Researcher: A lone tyrosine sits in a site of helices and strand on our target, a RelE/ParE family toxin from a type II toxin-antitoxin system of Bacillota. The binder is a nanobody, numbered sequentially rather than by an antibody scheme.

Target: MKYDIILSEEAHSDVDSVLHYIVNVLKNPTAAKNLLDKIEKVYTDIANNPFMYAYCNNSRLQNDEYRKVVINHYVLIYRVDEAKNTVFVVRLFYGRQNYIALI

Starting nanobody: QVQLVESGGGLVQAGGSLRLSCTASGYRFGLYIMAWYRQAPGKERELVAAIDIIGTTKYADSVKGRFTISRDNTKNTVSLQMDSLKPEDTAVYYCNARLWLGSPSGGRQFWGQGTQVTVSS

In silico complex, binder last:
């Protein structure tokens, strides 16, 4: 059964900020397109199997059932609501940020 | 916010041409796939053409060879050149901006108000 993917407002802003940085600061629209394609593939994969990625390795985030996917230098955080057949994408962080403190 | 305003619609004879234009407000135009959708009465809205942030294009089979999408990031515009128009092309045409063409329901997208294209036989 295919799950719906819903982004939080913060996740929408994270994606926009990441793309803005790559396109306008790094001047690399090709890299931005490649990142978008990889994110879209992740959405397809987790819509088909939302449990394929591990829980976050932090005890609080794991207790709240947050899962993480590494995409290039970015980390996508999501959780699954089986009752609603929905994946909630919570945040997209730039690599080495201490994202545990930001969630 | 991205706001989209379409222009260029109207009444045209079969075999004729029209050029639709869509102007986007906001500095984020260059981040988005720009697309044209159309909806005829009683039918679902369908993708007509799209152009991504690096200029790669996609067309519906029904318009390939007749329609050409282009974008001008310095003017924040996307255009649809429609040649060899047929009565079946009659529809309201909508400008759209989004990050992905696929269907993650969580993707943010923006729509214009639409512009009517009527092709008479």
């Amino acid at each position: 059964m295919k799950y719906d993917i819903i982004l939080s407002e913060e996740a929408h802003s994270d994606v926009d900020s990441v793309l803005h940085y790559i396109v306008n600061v790094l001047k690399n629209p090709t890299a931005a397109k490649n990142l978008l394609d990889k994110i879209e593939k992740v959405y397809t994969d987790i819509a088909n199997n939302p449990f394929m990625y591990a829980y976050c390795n932090n005890s609080r985030l794991q207790n709240d059932e947050y899962r993480k996917v590494v995409i290039n230098h970015y980390v996508l955080i999501y959780r699954v609501d089986e009752a609603k057949n929905t994946v909630f994408v919570v945040r997209l962080f730039y690599g080495r940020q201490n994202y545990i403190a930001l969630i | 916010q991205v706001q989209l305003v379409e222009s260029g619609g109207g009444l045209v004879q079969a075999g004729g041409s029209l050029r639709l234009s869509c102007t986007a407000s906001g500095y984020r135009f260059g981040l988005y796939i720009m697309a044209w959708y159309r909806q005829a009465p009683g039918k679902e809205r369908e993708l007509v053409a799209a152009i991504d942030i690096i200029g790669t294009t996609k067309y519906a089979d029904s318009v390939k060879g007749r329609f050409t999408i282009s974008r001008d990031n310095t003017k924040n515009t996307v255009s649809l050149q429609m040649d060899s128009l047929k009565p079946e092309d009659t529809a309201v045409y909508y400008c759209n901006a989004r990050l992905w063409l696929g269907s993650p329901s969580g993707g943010r997208q923006f729509w214009g108000q639409g512009t009517q294209v009527t092709v008479s036989s």

Modeller: All structures and binding effects here are computed, with no experiment behind them. Each variant mutates the nanobody and is compared with the best design so far.

Researcher: What does I54H do in CDR2?

Modeller: It is computed to be strongly unfavorable. Ile54 rests against the target's Pro29 and Lys33, and a polar ring may suit those hydrocarbon surfaces poorly. The variant has no reliable pose, so that is an inference.

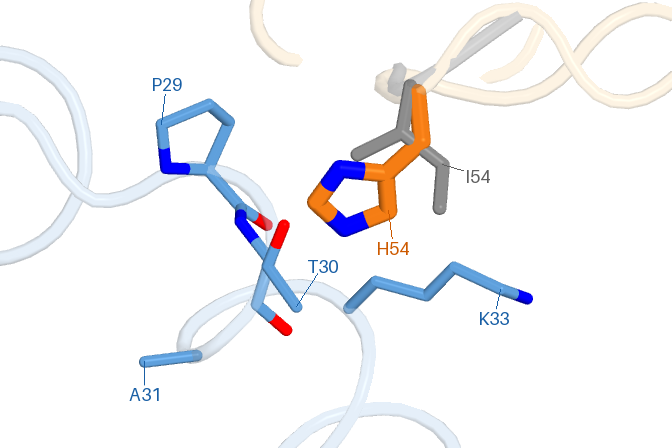
I54H laid onto the earlier pose near target Pro29, Thr30, Ala31 and Lys33, with the old side chain gray, the new one orange and target residues blue. Dashes in these pictures mark polar contacts in a single prediction; some don't hold up in repeat predictions, and the text doesn't count them.

Researcher: And G106E, in CDR3?

Modeller: Predicted binding is reduced. Gly106's backbone hydrogen-bonds to the target's Ile5 backbone and His12. Glutamate only grazes Ile5 and Ile6, apparently replacing neither bond, and the binder's Leu99 loses contact with target Leu19.

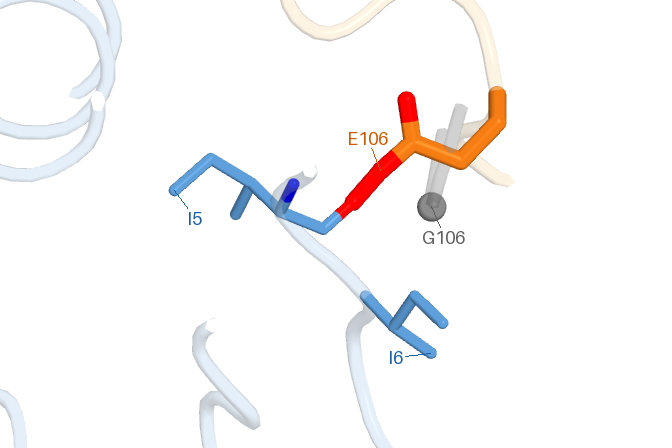
G106E by target Ile5 and Ile6, with the old binder laid onto the new pose.

Researcher: What about Y32D in CDR1?

Modeller: The predicted effect is negative. Tyr32 hydrogen-bonds to the target's Asp16, which an aspartate might instead repel, though the new pose is uncertain.

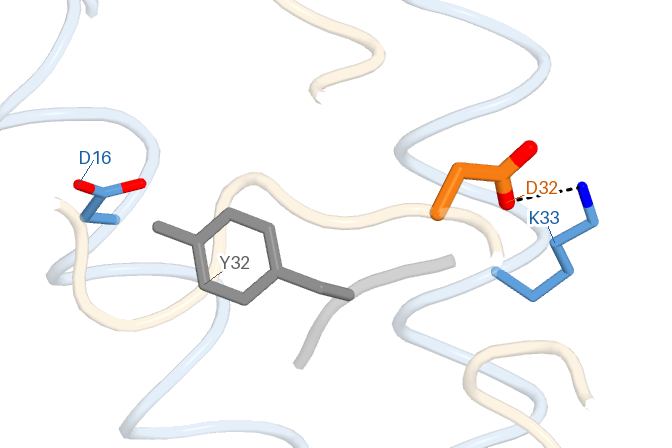
Y32D with target Asp16 and Lys33.

Researcher: Suppose I54L, S105T and G106K come together?

Modeller: They are expected to reduce affinity. They alter the contact with target Pro29 and Lys33, along with both residues that bond to its Ile5 backbone. Without a dependable pose, I can't apportion the loss.

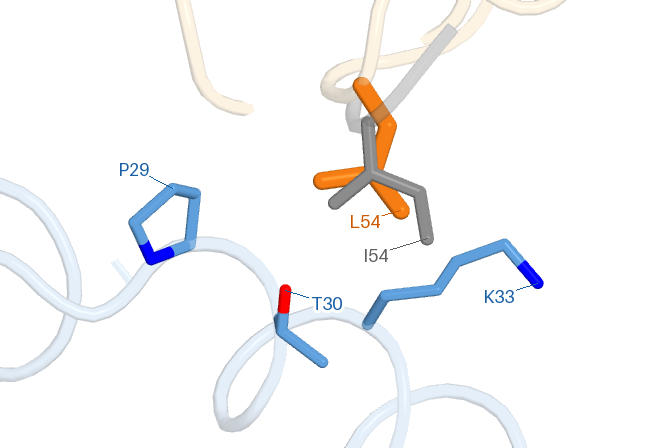
I54L near target Pro29, Thr30 and Lys33.

Researcher: How about Y32E, I53F and I54E?

Modeller: Predicted binding is sharply reduced, and placement is doubtful. Ile53 normally nestles against the target's Pro29, Ala32 and Lys33. Phenylalanine could crowd that spot, while the glutamates put charge near target Asp16 and on a nonpolar patch.

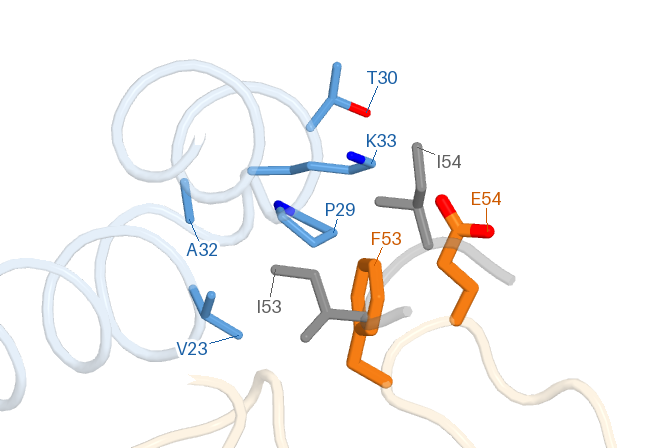
I53F and I54E among target Val23, Pro29, Thr30, Ala32 and Lys33.

Researcher: And R28Q with I53V and I54L?

Modeller: The combination is computed to be very unfavorable, with no trustworthy pose. It removes the arginine lying against target Asp16 and reshapes both CDR2 isoleucines. Staying hydrophobic may not be enough there, but no mutation is isolated.

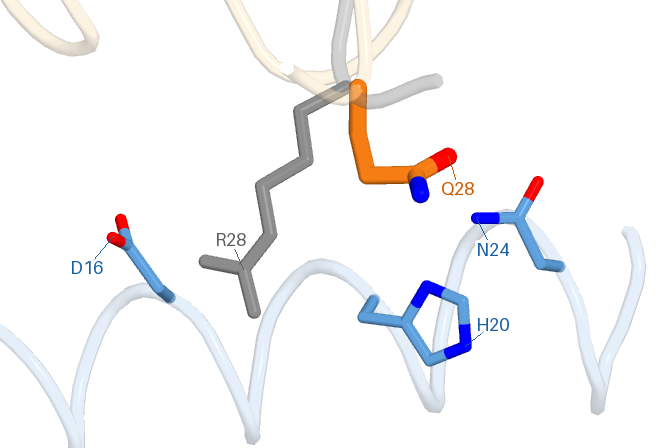
R28Q laid onto the earlier pose near target Asp16, His20 and Asn24.

Researcher: What happens with W100S in CDR3?

Modeller: It is expected to reduce affinity greatly. Trp100 lies across the target's Leu36, Ile39, Glu40 and Tyr43 and hydrogen-bonds to the Leu36 backbone. Serine presumably leaves that broad surface uncovered, and no convincing pose emerges.

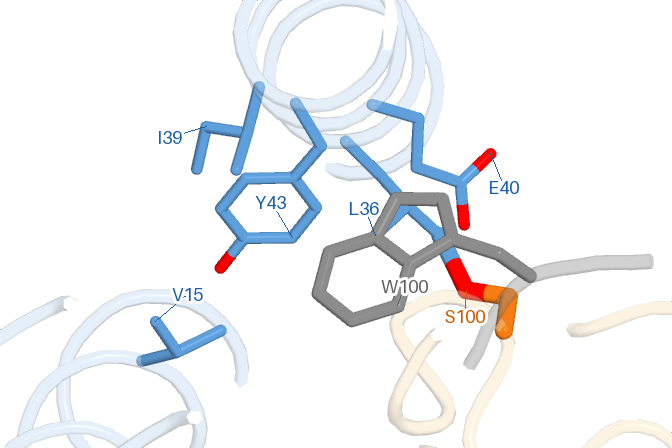
W100S with target Val15, Leu36, Ile39, Glu40 and Tyr43.

Researcher: And L101H, next door?

Modeller: Predicted binding is improved, making this the best design so far. Leu101 has no lasting target contact, whereas histidine hydrogen-bonds to the target's Glu40 through both side chain and backbone. Trp100 also reaches target Val15. Those gains seem to outweigh losing the bonds from Tyr32 to Asp16 and from Trp100 to the Leu36 backbone.

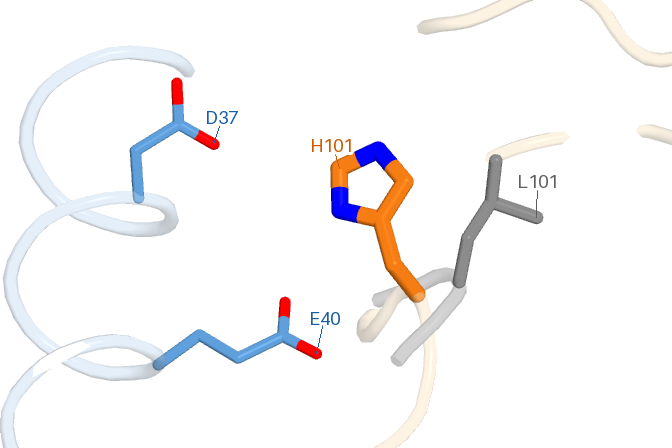
L101H beside target Asp37 and Glu40.

Researcher: With His101 in place, what does S105N do?

Modeller: Its predicted effect is negative. Ser105 now only brushes the target's Asp4 and Ile5, and asparagine brushes Ile5 alone. So small a difference doesn't explain the result.

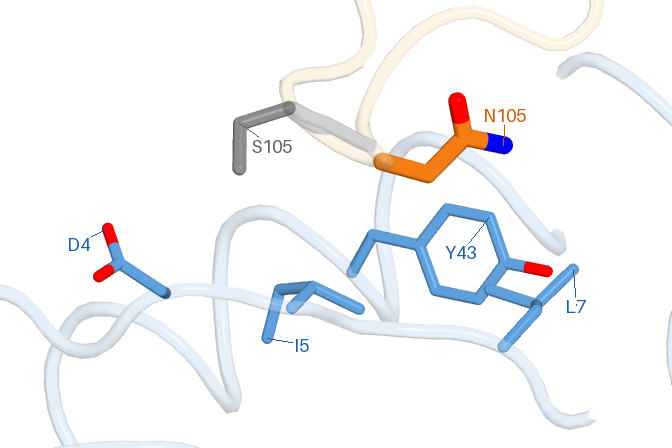
S105N near target Asp4, Ile5, Leu7 and Tyr43.

Researcher: What about R28L, L31F and L99N?

Modeller: Together they are computed to be highly unfavorable. Leu28 touches target Ser17 and His20 but lacks arginine's hydrogen bond to His20. Phe31 gives up leucine's packing against Leu19, His20 and Val23, and Asn99 leaves Leu19. The nanobody shifts, picking up contacts elsewhere but losing Asp52's salt bridge to target Lys33 and His101's backbone bond to Glu40.

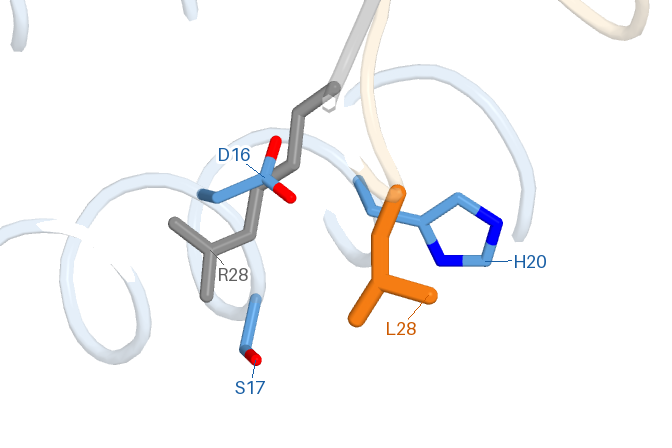
R28L by target Asp16, Ser17 and His20, with the old binder laid onto the new pose.

Researcher: And D52N in CDR2?

Modeller: Predicted binding is much reduced, with the pose unresolved. Asparagine is about aspartate's size but neutral, which suggests that the salt bridge to the target's Lys33 matters.

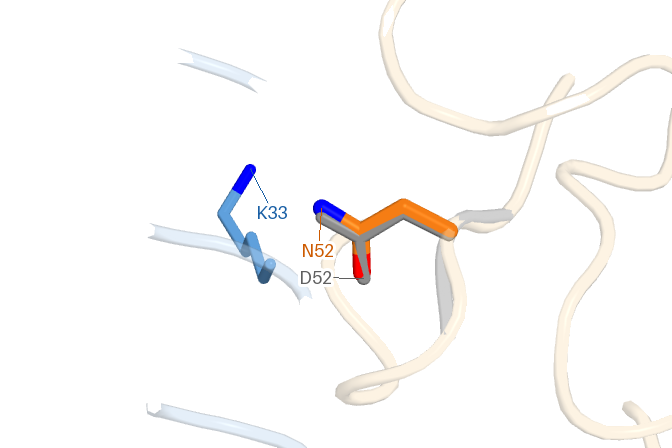
D52N laid onto the earlier pose beside target Lys33.

Researcher: How do P104A, S105K and R108P fare?

Modeller: The predicted effect is strongly negative. Pro104 sits against the target's Ile5, Leu7 and Tyr43, while Arg108 pairs with Glu9 and leans on His12. Removing one proline and adding another could reshape CDR3, but there is no firm pose to check.

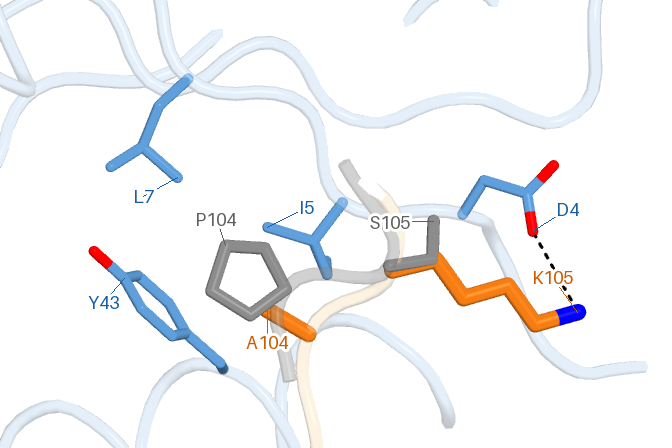
P104A and S105K near target Asp4, Ile5, Leu7 and Tyr43.

Researcher: What about S103V?

Modeller: It is expected to reduce affinity markedly. Ser103 touches the target's Tyr43 and bonds to Glu40 through its backbone. Branched valine might crowd this stretch of loop, although its placement is unclear.

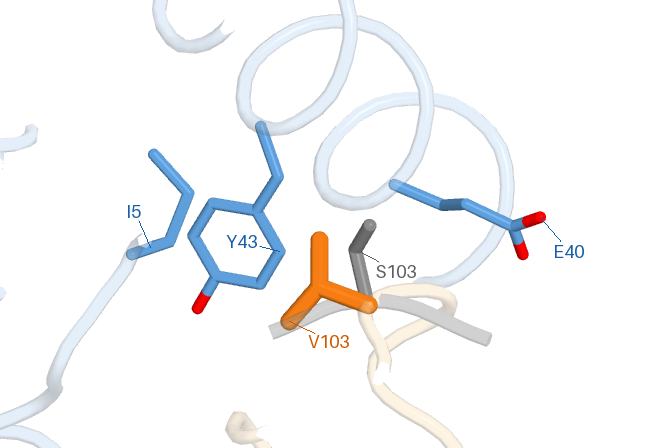
S103V among target Ile5, Glu40 and Tyr43.

Researcher: And R108G alone?

Modeller: That is computed to be very unfavorable, and yields no reliable pose. Glycine gives up the salt bridge to target Glu9 and the packing on His12. It may also loosen the loop, and these effects can't be separated.

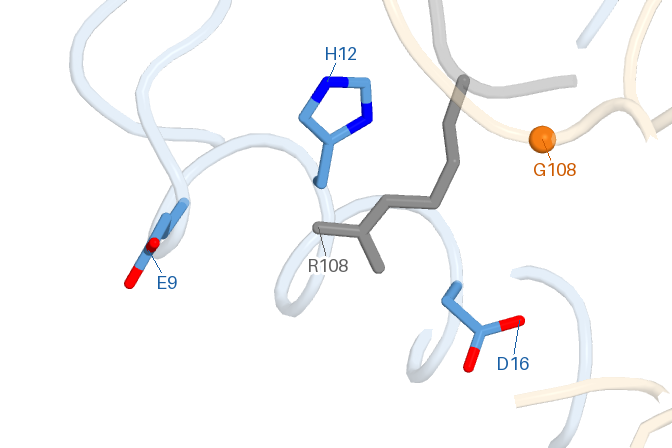
R108G with target Glu9, His12 and Asp16.

Researcher: What does L99T do?

Modeller: Predicted binding is greatly reduced. Leu99 meets the target's Leu19, and the shorter, more polar threonine probably can't fill that space. The modelled complex is too uncertain to confirm it.

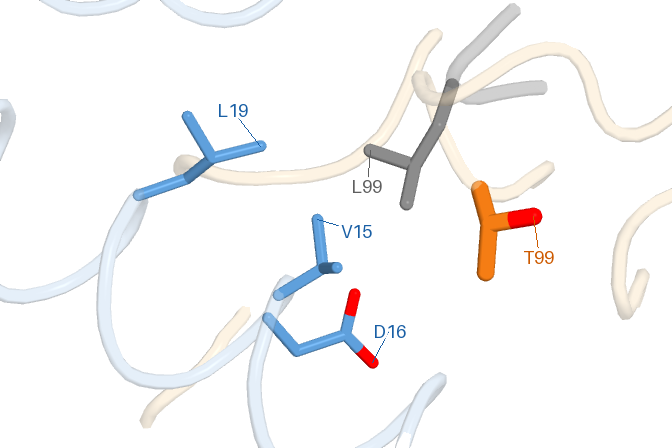
L99T near target Val15, Asp16 and Leu19.

Researcher: And G106N?

Modeller: It is expected to enhance affinity and becomes the best design so far. In the His101 design, Gly106 has no persistent contact. Asparagine packs against the target's Ile6 and Leu7 and hydrogen-bonds to the Leu7 backbone and His12, while the binder's Ser105 gains a bond to Asp4. A short, neutral amide seems to suit this strand better than glutamate, though that was tried before His101.

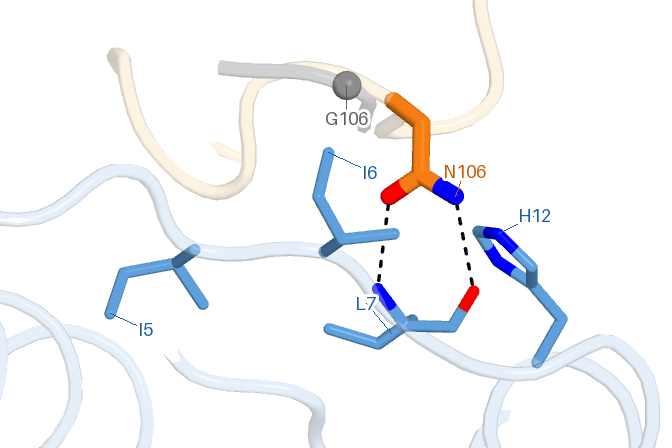
G106N among target Ile5, Ile6, Leu7 and His12.

Researcher: What about adding Y27F, L99M and R108S?

Modeller: The predicted effect is positive, so all three join the best design so far. Flexible Met99 reaches target Leu36 as well as Leu19. Phe27 drops tyrosine's bond to Asp16, and Ser108 drops arginine's salt bridges to Glu9 and Asp16, scarcely touching His12. The binder's Arg28 now pairs with Asp16 and bonds to His20, perhaps compensating, while Asn106 loses its side-chain bond to His12. No mutation earns the credit alone, but Arg108 appears dispensable in this setting.

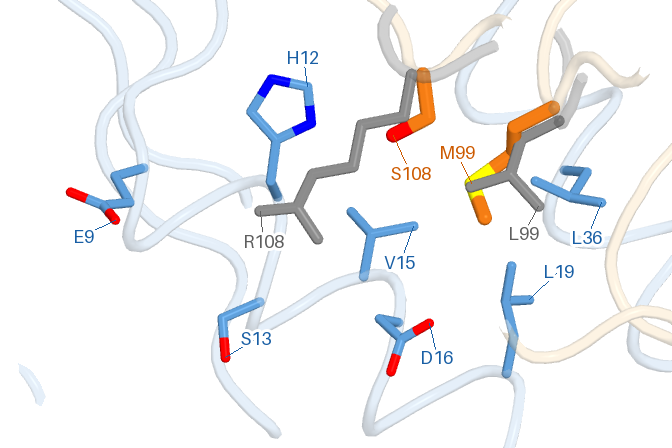
L99M and R108S with target Glu9, His12, Ser13, Val15, Asp16, Leu19 and Leu36.

Researcher: And R28K, N106G and S108R?

Modeller: Predicted binding is reduced. Arg108 regains target Glu9 and His12, but Lys28 loses the Asp16 salt bridge and just skims His20, and Gly106 gives up Ile6, Leu7 and His12. The restored charge pair apparently can't cover those losses.

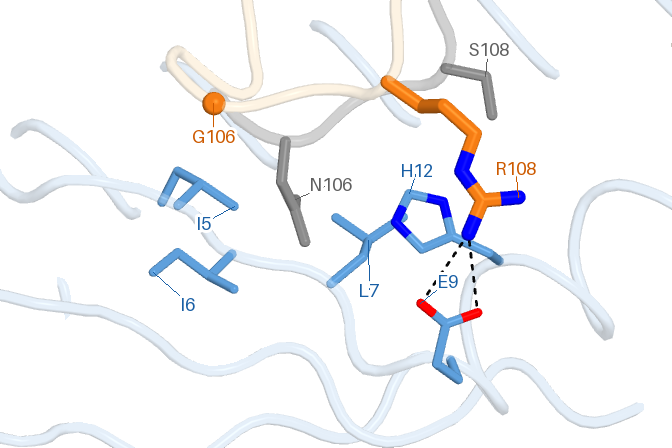
N106G and S108R near target Ile5, Ile6, Leu7, Glu9 and His12.

Researcher: Which design comes out best overall?

Modeller: The one carrying Y27F, L99M, L101H, G106N and R108S. Its predicted binding is far better than the starting design's, and its interface is modelled with confidence.

Final nanobody: QVQLVESGGGLVQAGGSLRLSCTASGFRFGLYIMAWYRQAPGKERELVAAIDIIGTTKYADSVKGRFTISRDNTKNTVSLQMDSLKPEDTAVYYCNARMWHGSPSNGSQFWGQGTQVTVSS

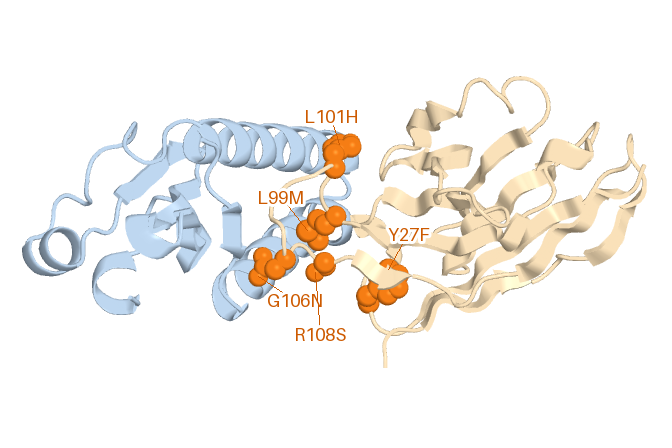
The whole final complex, with the target pale blue, the binder pale orange and side chains that differ from the start as orange spheres.

Researcher: So what does this target want from a binder?

Modeller: The predictions favor hydrophobic cover for its helices: Trp100 across Val15, Leu36, Ile39, Glu40 and Tyr43, a long nonpolar side chain at binder position 99 against Leu19, Leu31 near Val23, and isoleucines at 53 and 54 around Pro29, Ala32 and Lys33. Pro104 lies against the target's Tyr43 and neighbouring strand.

They also favor well-placed polar partners: Asp52 for the target's Lys33, Arg28 for Asp16 and His20, His101 and the following backbone for Glu40, and Ser105 and Asn106 for the strand from Asp4 to Leu7.

They disfavor small polar residues at binder positions 99 and 100, neutralizing Asp52, histidine at 54, valine at 103, asparagine at 105, acids at 32 or 106, and glycine at 108. Preferences drawn from grouped mutations or uncertain poses are the most tentative.